Interviewer: How does an antibody grip a site where small hydrophobic side chains lie beside an aspartate, a histidine and exposed backbone? The target is a phage tail assembly chaperone-like domain-containing protein from Azospirillum.

Target sequence: MRIKITGDWGSIKAEVARRLAETDRYMQPDFPLTEACRQALTAYRQALRDLNHTFTSPAEVVFPPQPTIEKVKA

Starting antibody Fv: VH: QVQLVQSGAEVKKPGASVKVSCKASGYNITYHRMNWMRQAPGQGLEWMGWIKKLVRHTTYADKFQGRVTFTLDTSISTAYMELSRLRSDDTAVYYCARANSPRGRSLDYWGQGTLVTVSS VL: DVVMTQSPLSLPVTLGQPASISCRSSQSLVDNDGDTFLHWYLQKPGQSPQLLIYLVSNRASGVPDRFSGSGSGTDFTLKISRVEAEDVGVYYCMQSVGGLSTFGQGTKLEIK

The predicted pose of the binder on its target:
Amino acid sequence: MRIKITGDWGSIKAEVARRLAETDRYMQPDFPLTEACRQALTAYRQALRDLNHTFTSPAEVVFPPQPTIEKVKA
Amino acid sequence: QVQLVQSGAEVKKPGASVKVSCKASGYNITYHRMNWMRQAPGQGLEWMGWIKKLVRHTTYADKFQGRVTFTLDTSISTAYMELSRLRSDDTAVYYCARANSPRGRSLDYWGQGTLVTVSS
Amino acid sequence: DVVMTQSPLSLPVTLGQPASISCRSSQSLVDNDGDTFLHWYLQKPGQSPQLLIYLVSNRASGVPDRFSGSGSGTDFTLKISRVEAEDVGVYYCMQSVGGLSTFGQGTKLEIK
């Protein structure tokens, strides 16, 4: 699929949705994340939701790196 | 506690450059937009742009495009604004301010301001 | 560019009386998720600006409940129910709906 002319933001949106879905389970209140990891995941997910207001062009989009999951011991 | 502490006042001649620092403490500067504003004497606030490390992106207001550069040094939690080819109408107090959250975009903490005076 | 227009630019108020400041934008400030990116700041004499209200109507931490914000789309209002001496300063609205931000001209509130 070509996204350079139209639908470029459509492809970005689809990738955002995929990355959000991949991290949804870690945001459950009872998932035992370290505080630092919870903060990083929150920032990551909010940055994903803000990409179309961060960049003026889909060609310039840089995806934030997904944080490494760190758990506290049970 | 979030705090932004800016470098001291500067006096410059026309044609020179100035680099203002903004040292952040109490939060991780990688995750928030750092905004820059200025305020000429007796005038209103003027937005200059922002930088965000997490997404490696910098946005400048059109008026400053080509003359201003924002940088970050995360190792010392410090943001920088450099303005080149200074003119007398660049005389102003320059402020840094962080955005409330990655998405909130309100400016919840401000530096104390840095007076830059440009005179012959 | 989104233009932010404040009214009035000068606002003399009797102590204890209400005050109202208008801010109008040249474009809608509502984003794709339905949030409205309009914020208010107060710059007291000799100080840096401080956040008063974010996202139209949310008071920042430590801001007294006599301050309230309202509005939608392009028309916004900041109200002070009873003006106190410490409310003196310049009030700015600001939009942040896109990647660019714009301040209004400012409204100078003075006690008459």

Designer: It has to combine close packing with well-placed hydrogen bonds. The structures here are computer models, and every outcome is predicted from them, not measured. Numbering is sequential along each chain, and residues without a heavy-chain or light-chain label belong to the target.

Interviewer: Would heavy-chain H57L + light-chain N32S be worth keeping?

Designer: No, predicted binding declines. Heavy-chain His57, in CDR-H2, hydrogen-bonds to the Thr54 backbone and rests against Thr54 and Phe55, while light-chain Asn32, in CDR-L1, only grazes Asn52. Leucine cannot make that side-chain bond, but the variant has no reliable placement, and neither mutation can be blamed alone.

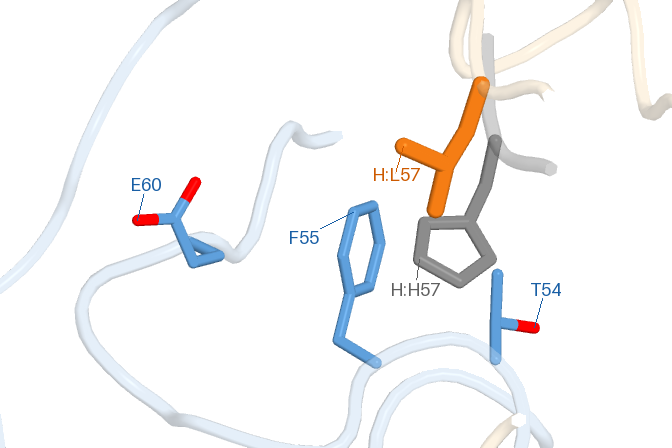
Heavy-chain H57L near target Thr54 and Phe55, with the old side chain gray, the new one orange and target residues blue. In every panel, a dashed line is a polar contact in that particular model; a bond that most other predictions lack is treated as absent in the text.

Interviewer: Does light-chain G99E weaken or strengthen the association?

Designer: It is predicted to weaken it. This CDR-L3 glycine makes a backbone-to-backbone hydrogen bond with His53. A charged glutamate may be hard to accommodate so close to the target, though its pose is uncertain.

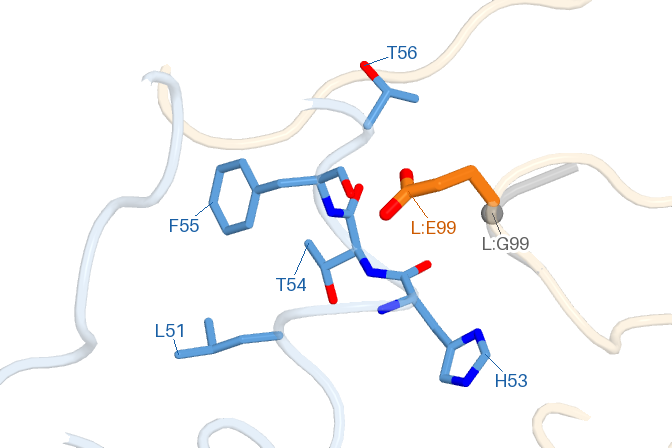
Light-chain G99E, laid onto the earlier design's pose, near target His53, Thr54 and Thr56.

Interviewer: Does heavy-chain R33E make the binder stickier?

Designer: No, about equally sticky in the model. This CDR-H1 position loses its salt bridge to Asp50 and its bond to the His53 backbone, and heavy-chain Arg105 loses its own bridge. Light-chain Asp31 and Phe37 gain contact with His53, which may compensate. The arginine stays.

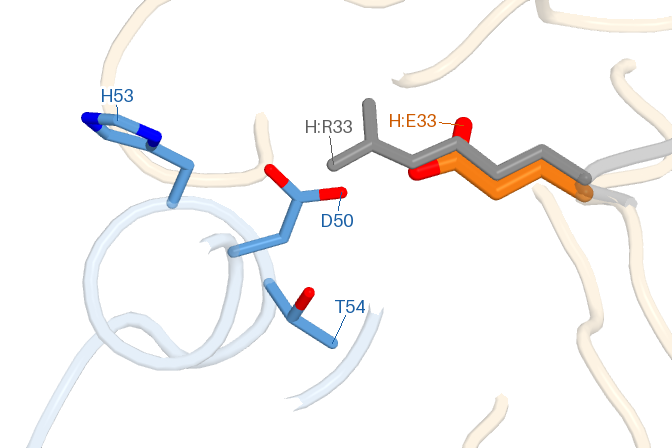
Heavy-chain R33E with target Asp50, His53 and Thr54.

Interviewer: If light-chain G99P were adopted, would it be worth keeping?

Designer: Yes, predicted binding improves. Proline trades glycine's backbone bond for packing against His53, Thr54 and Thr56, and its ring may also steady the loop. Heavy-chain Ser101 gains a hydrogen bond to Asp50 and light-chain Asp31 to His53, although heavy-chain Arg33 loses its salt bridge and heavy-chain His57 releases Thr54. This becomes the best design so far, which is always the base for the next trial.

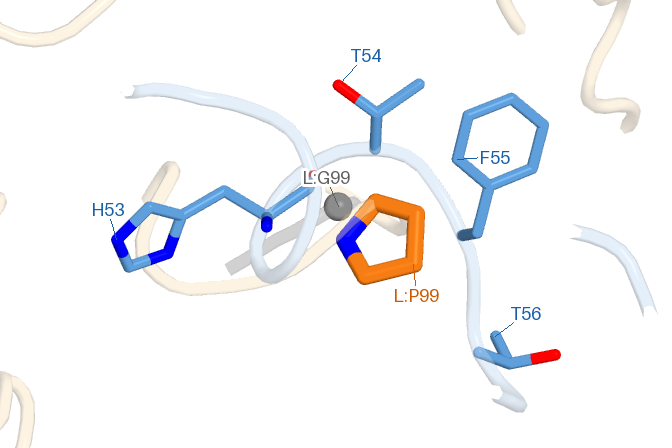
Light-chain G99P with target His53, Thr54 and Thr56.

Interviewer: Does heavy-chain Y31D weaken or strengthen binding?

Designer: It weakens predicted binding. The CDR-H1 tyrosine covers Ala40 and Ala43 on a target helix. The variant cannot be placed reliably, but a short, charged aspartate is presumably a poor partner for their methyl groups.

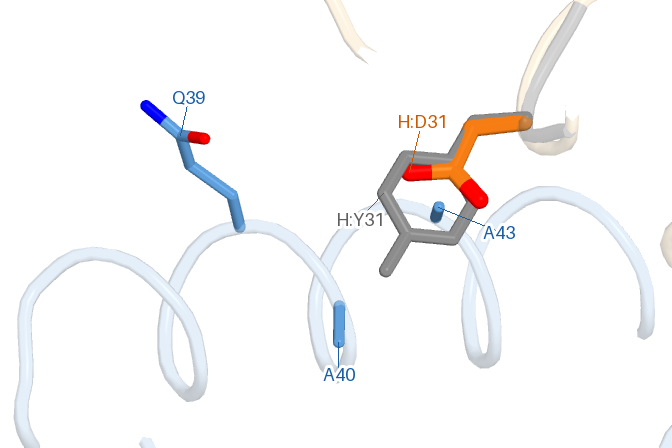
Heavy-chain Y31D with target Gln39, Ala40 and Ala43.

Interviewer: Does heavy-chain L54K make it stickier?

Designer: No, far less sticky, by prediction. This CDR-H2 leucine sits against Ala43 and Pro64. No dependable pose emerges for lysine, though burying its charge on that nonpolar patch would probably be costly.

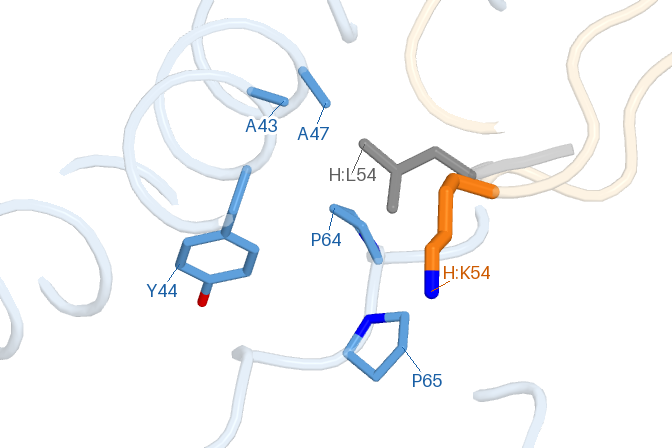
Heavy-chain L54K with target Ala43 and Pro64.

Interviewer: Would the opposite charge, heavy-chain L54D, be worth keeping?

Designer: No, computed binding falls sharply, again without a trustworthy pose. That both charges fare so badly suggests Ala43 and Pro64 need a hydrophobic partner.

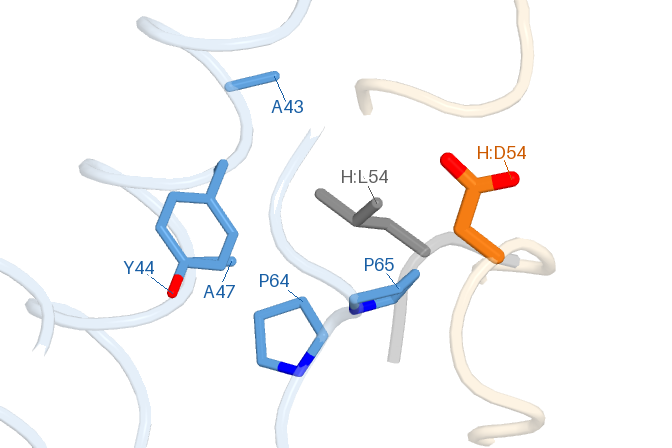
Heavy-chain L54D, laid onto the earlier design's pose, near target Ala43 and Pro64.

Interviewer: Does heavy-chain P102R + light-chain P99S weaken or strengthen the association?

Designer: It weakens it in the model. In CDR-H3, proline rests on Gln46, which arginine only brushes. The light-chain serine recovers the backbone bond to His53 but gives up proline's packing. Either loss of contact could be responsible.

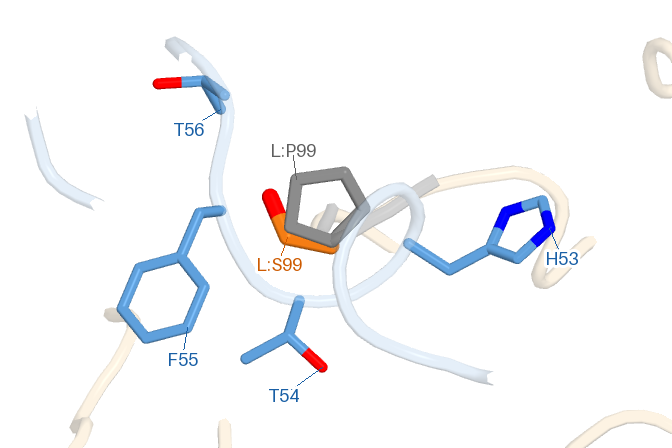
Light-chain P99S with target His53, Thr54 and Thr56.

Interviewer: Is the binder stickier with light-chain F37R?

Designer: No, it is predicted to be less sticky. The CDR-L1 phenylalanine lies against His53, whereas arginine hardly touches it. An aromatic ring seems the better neighbor for the histidine here.

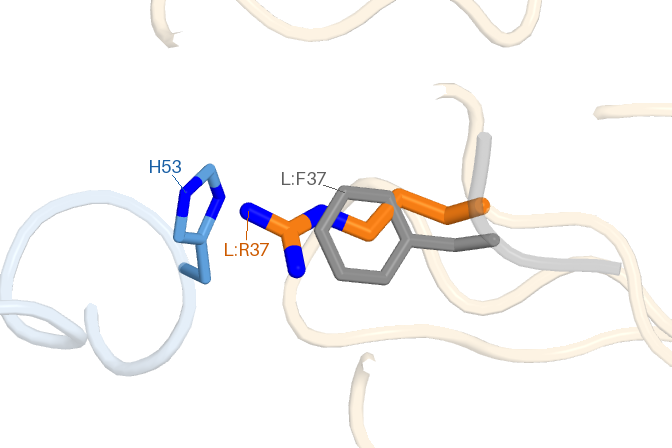
Light-chain F37R with target His53.

Interviewer: Would light-chain P99F be worth adopting?

Designer: No, modelled binding declines. Phenylalanine contacts Thr54 and Thr56 and restores the backbone bond to His53. However, packing against His53 disappears here and at light-chain Asp31 and Phe37, suggesting that enclosing the histidine matters more than that bond.

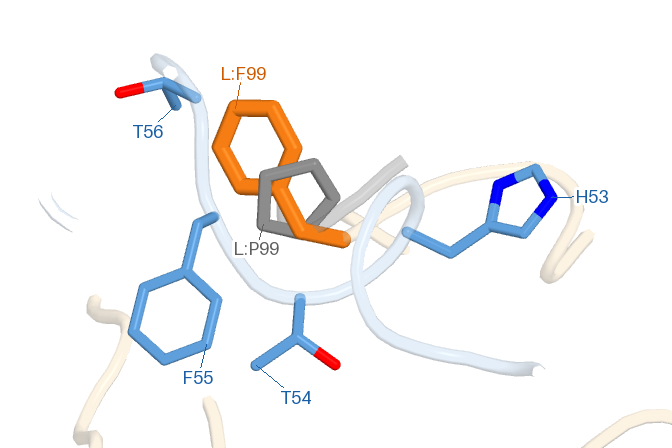
Light-chain P99F with target His53, Thr54 and Thr56.

Interviewer: Does heavy-chain L54F loosen or tighten the association?

Designer: It is expected to loosen it. Phenylalanine keeps leucine's contacts with Ala43 and Pro64 and adds Tyr44 and Ala47, but neighboring heavy-chain Val55 loses Pro64. The larger ring may disturb the local fit despite reaching more of the target.

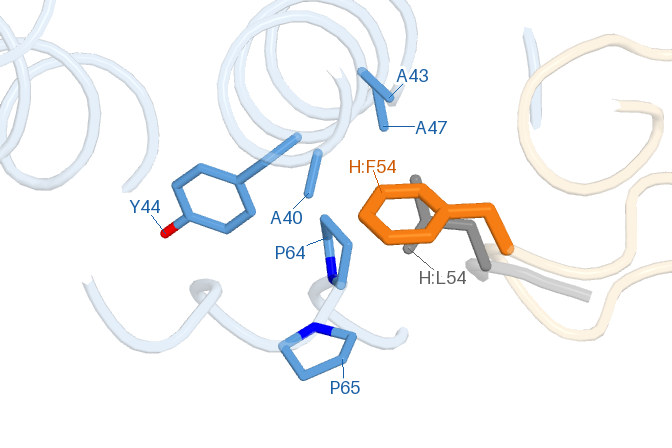
Heavy-chain L54F with target Ala43, Tyr44, Ala47 and Pro64.

Interviewer: Does heavy-chain R105F make it stickier?

Designer: Yes, stickier by prediction, and it is carried forward. The CDR-H3 arginine forms a salt bridge with Asp50 and leans on His53; phenylalanine packs against both. Heavy-chain His57 regains Thr54, while heavy-chain Ser101 loses its bond to Asp50. Salt bridges pay a price for shedding water, which may explain why a ring does better.

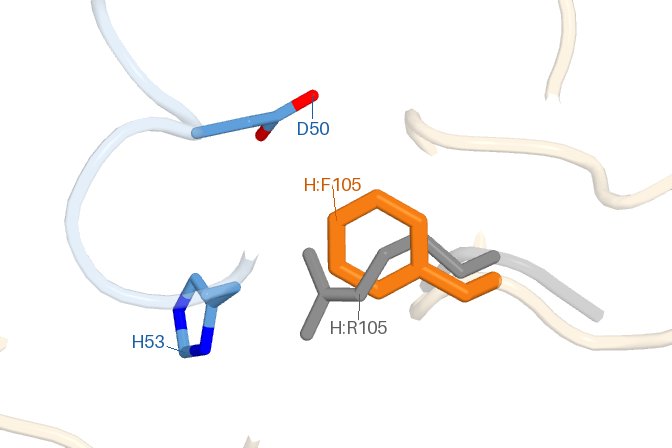
Heavy-chain R105F with target Asp50 and His53.

Interviewer: Would heavy-chain F105Y + light-chain D31R be worth keeping?

Designer: Yes, predicted binding improves, making this the best design so far. Tyrosine preserves the ring's packing and adds a hydrogen bond to Asp50. In CDR-L1, arginine still lies against His53 but exchanges aspartate's bond to it for bonds to the side chain and backbone of Asn52. Heavy-chain Arg33 also shifts to bond with the His53 and Thr54 side chains. This trial cannot divide the credit between the mutations.

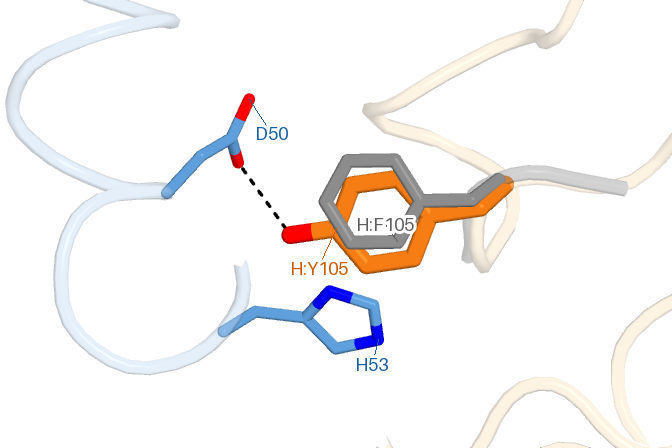
Heavy-chain F105Y with target Asp50 and His53.

Interviewer: Does heavy-chain Y31G + P102G weaken or strengthen binding?

Designer: It greatly weakens predicted binding. Tyrosine's cover over Ala40 and Ala43 shrinks to a glancing touch on Ala43, and proline's contact with Gln46 vanishes. Heavy-chain Lys52 gains a salt bridge to Asp50, apparently too little to offset the lost packing and perhaps floppier loops. The glycines' separate effects are unknown.

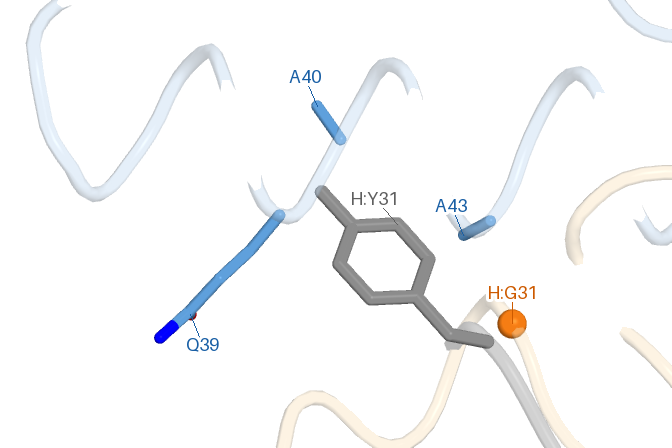
Heavy-chain Y31G with target Gln39, Ala40 and Ala43.

Interviewer: Does heavy-chain R33T make it stickier?

Designer: No, less sticky in the model. Arginine's hydrogen bonds to His53 and Thr54 go, and threonine finds no lasting contact. Since glutamate here is tolerated in the starting design, arginine's value probably depends on the surrounding interface.

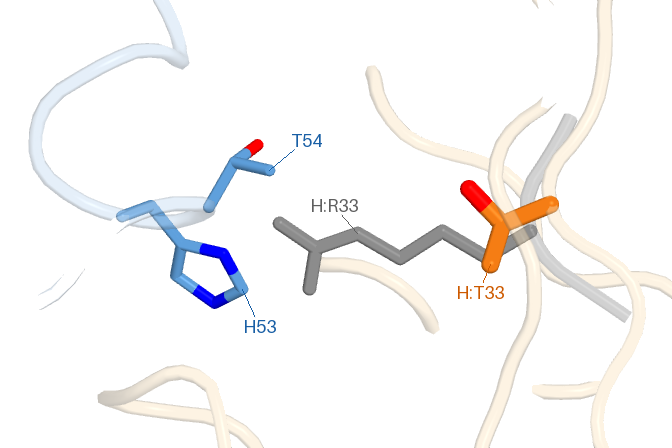
Heavy-chain R33T with target His53 and Thr54.

Interviewer: Would heavy-chain K52Y + light-chain R31D be worth adopting?

Designer: No, computed binding declines. The CDR-H2 lysine only skims Ala47 and Asp50; tyrosine settles against Thr54, while heavy-chain His57 loses its hold there. The light-chain aspartate bonds to His53 again, giving up Asn52. Competition for Thr54 or the loss of Asn52 could each explain it.

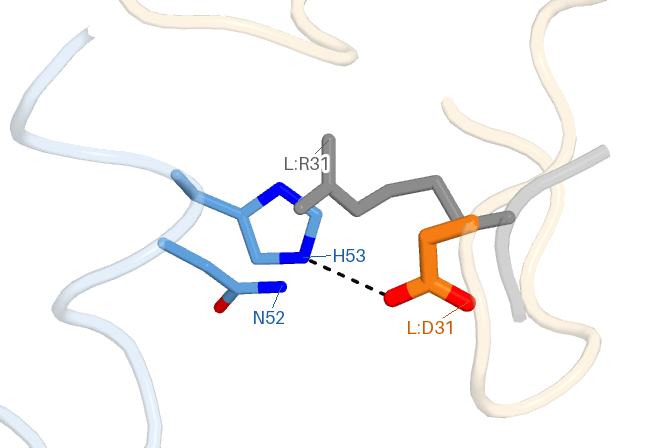
Light-chain R31D with target Asn52 and His53.

Interviewer: Does heavy-chain Y105Q weaken or strengthen the association?

Designer: It is predicted to weaken it greatly. Glutamine still hydrogen-bonds to Asp50 but lacks tyrosine's packing against Asp50 and His53. New salt bridges to Asp50 from heavy-chain Arg33 and light-chain Arg31 do not rescue it, which points to the ring as the main contribution.

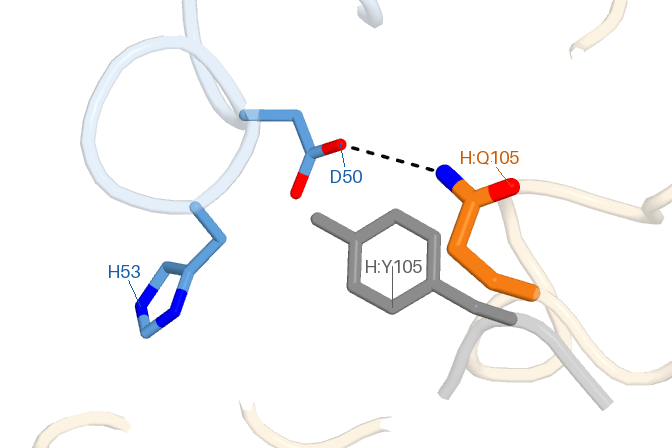
Heavy-chain Y105Q with target Asp50 and His53.

Interviewer: Is it stickier with heavy-chain H57Q?

Designer: No, less sticky by prediction. Like histidine, glutamine bonds to the Thr54 backbone and touches Thr54 and Phe55, so the contacts do not explain the decline.

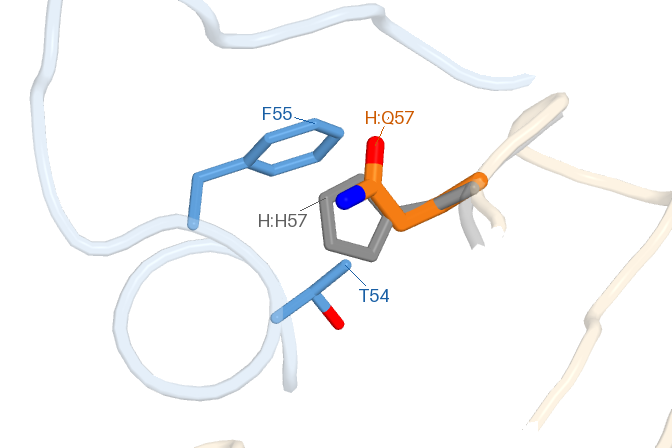
Heavy-chain H57Q with target Thr54 and Phe55.

Interviewer: Which design ranks best overall?

Designer: The one carrying heavy-chain R105Y and light-chain D31R + G99P. Its predicted binding is far better than the start's, with moderate confidence in the modelled interface.

Its sequence: VH: QVQLVQSGAEVKKPGASVKVSCKASGYNITYHRMNWMRQAPGQGLEWMGWIKKLVRHTTYADKFQGRVTFTLDTSISTAYMELSRLRSDDTAVYYCARANSPRGYSLDYWGQGTLVTVSS VL: DVVMTQSPLSLPVTLGQPASISCRSSQSLVRNDGDTFLHWYLQKPGQSPQLLIYLVSNRASGVPDRFSGSGSGTDFTLKISRVEAEDVGVYYCMQSVGPLSTFGQGTKLEIK

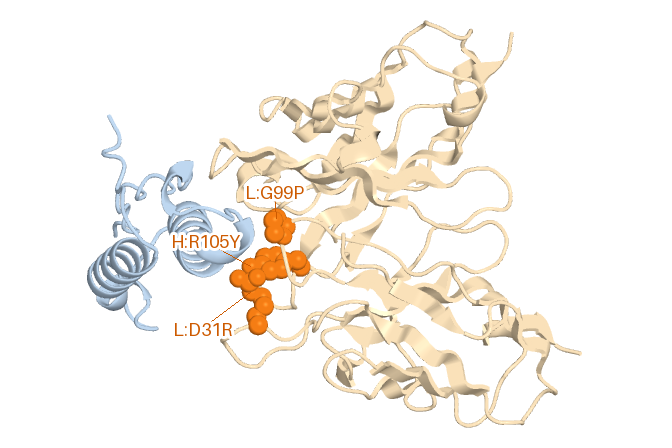
The whole final complex, with the target pale blue, the binder pale orange and side chains that differ from the start as orange spheres.

Interviewer: What does this target want from a binder?

Designer: The predictions favor close packing around Asp50 through Thr56: an aromatic ring at heavy-chain 105 and proline at light-chain 99. Around these, they favor hydrogen bonds from heavy-chain Arg33 and His57, and the combination of heavy-chain Tyr105 with light-chain Arg31, which reach Asp50 and Asn52 respectively.

On the nonpolar patch of Ala40, Ala43 and Pro64, they favor heavy-chain Tyr31 and Leu54. They argue against putting charge on that patch, enlarging the leucine to phenylalanine, or replacing the side chains that cover the helix with glycine. At Asp50, they favor a hydrogen bond made alongside ring packing over polar contacts alone.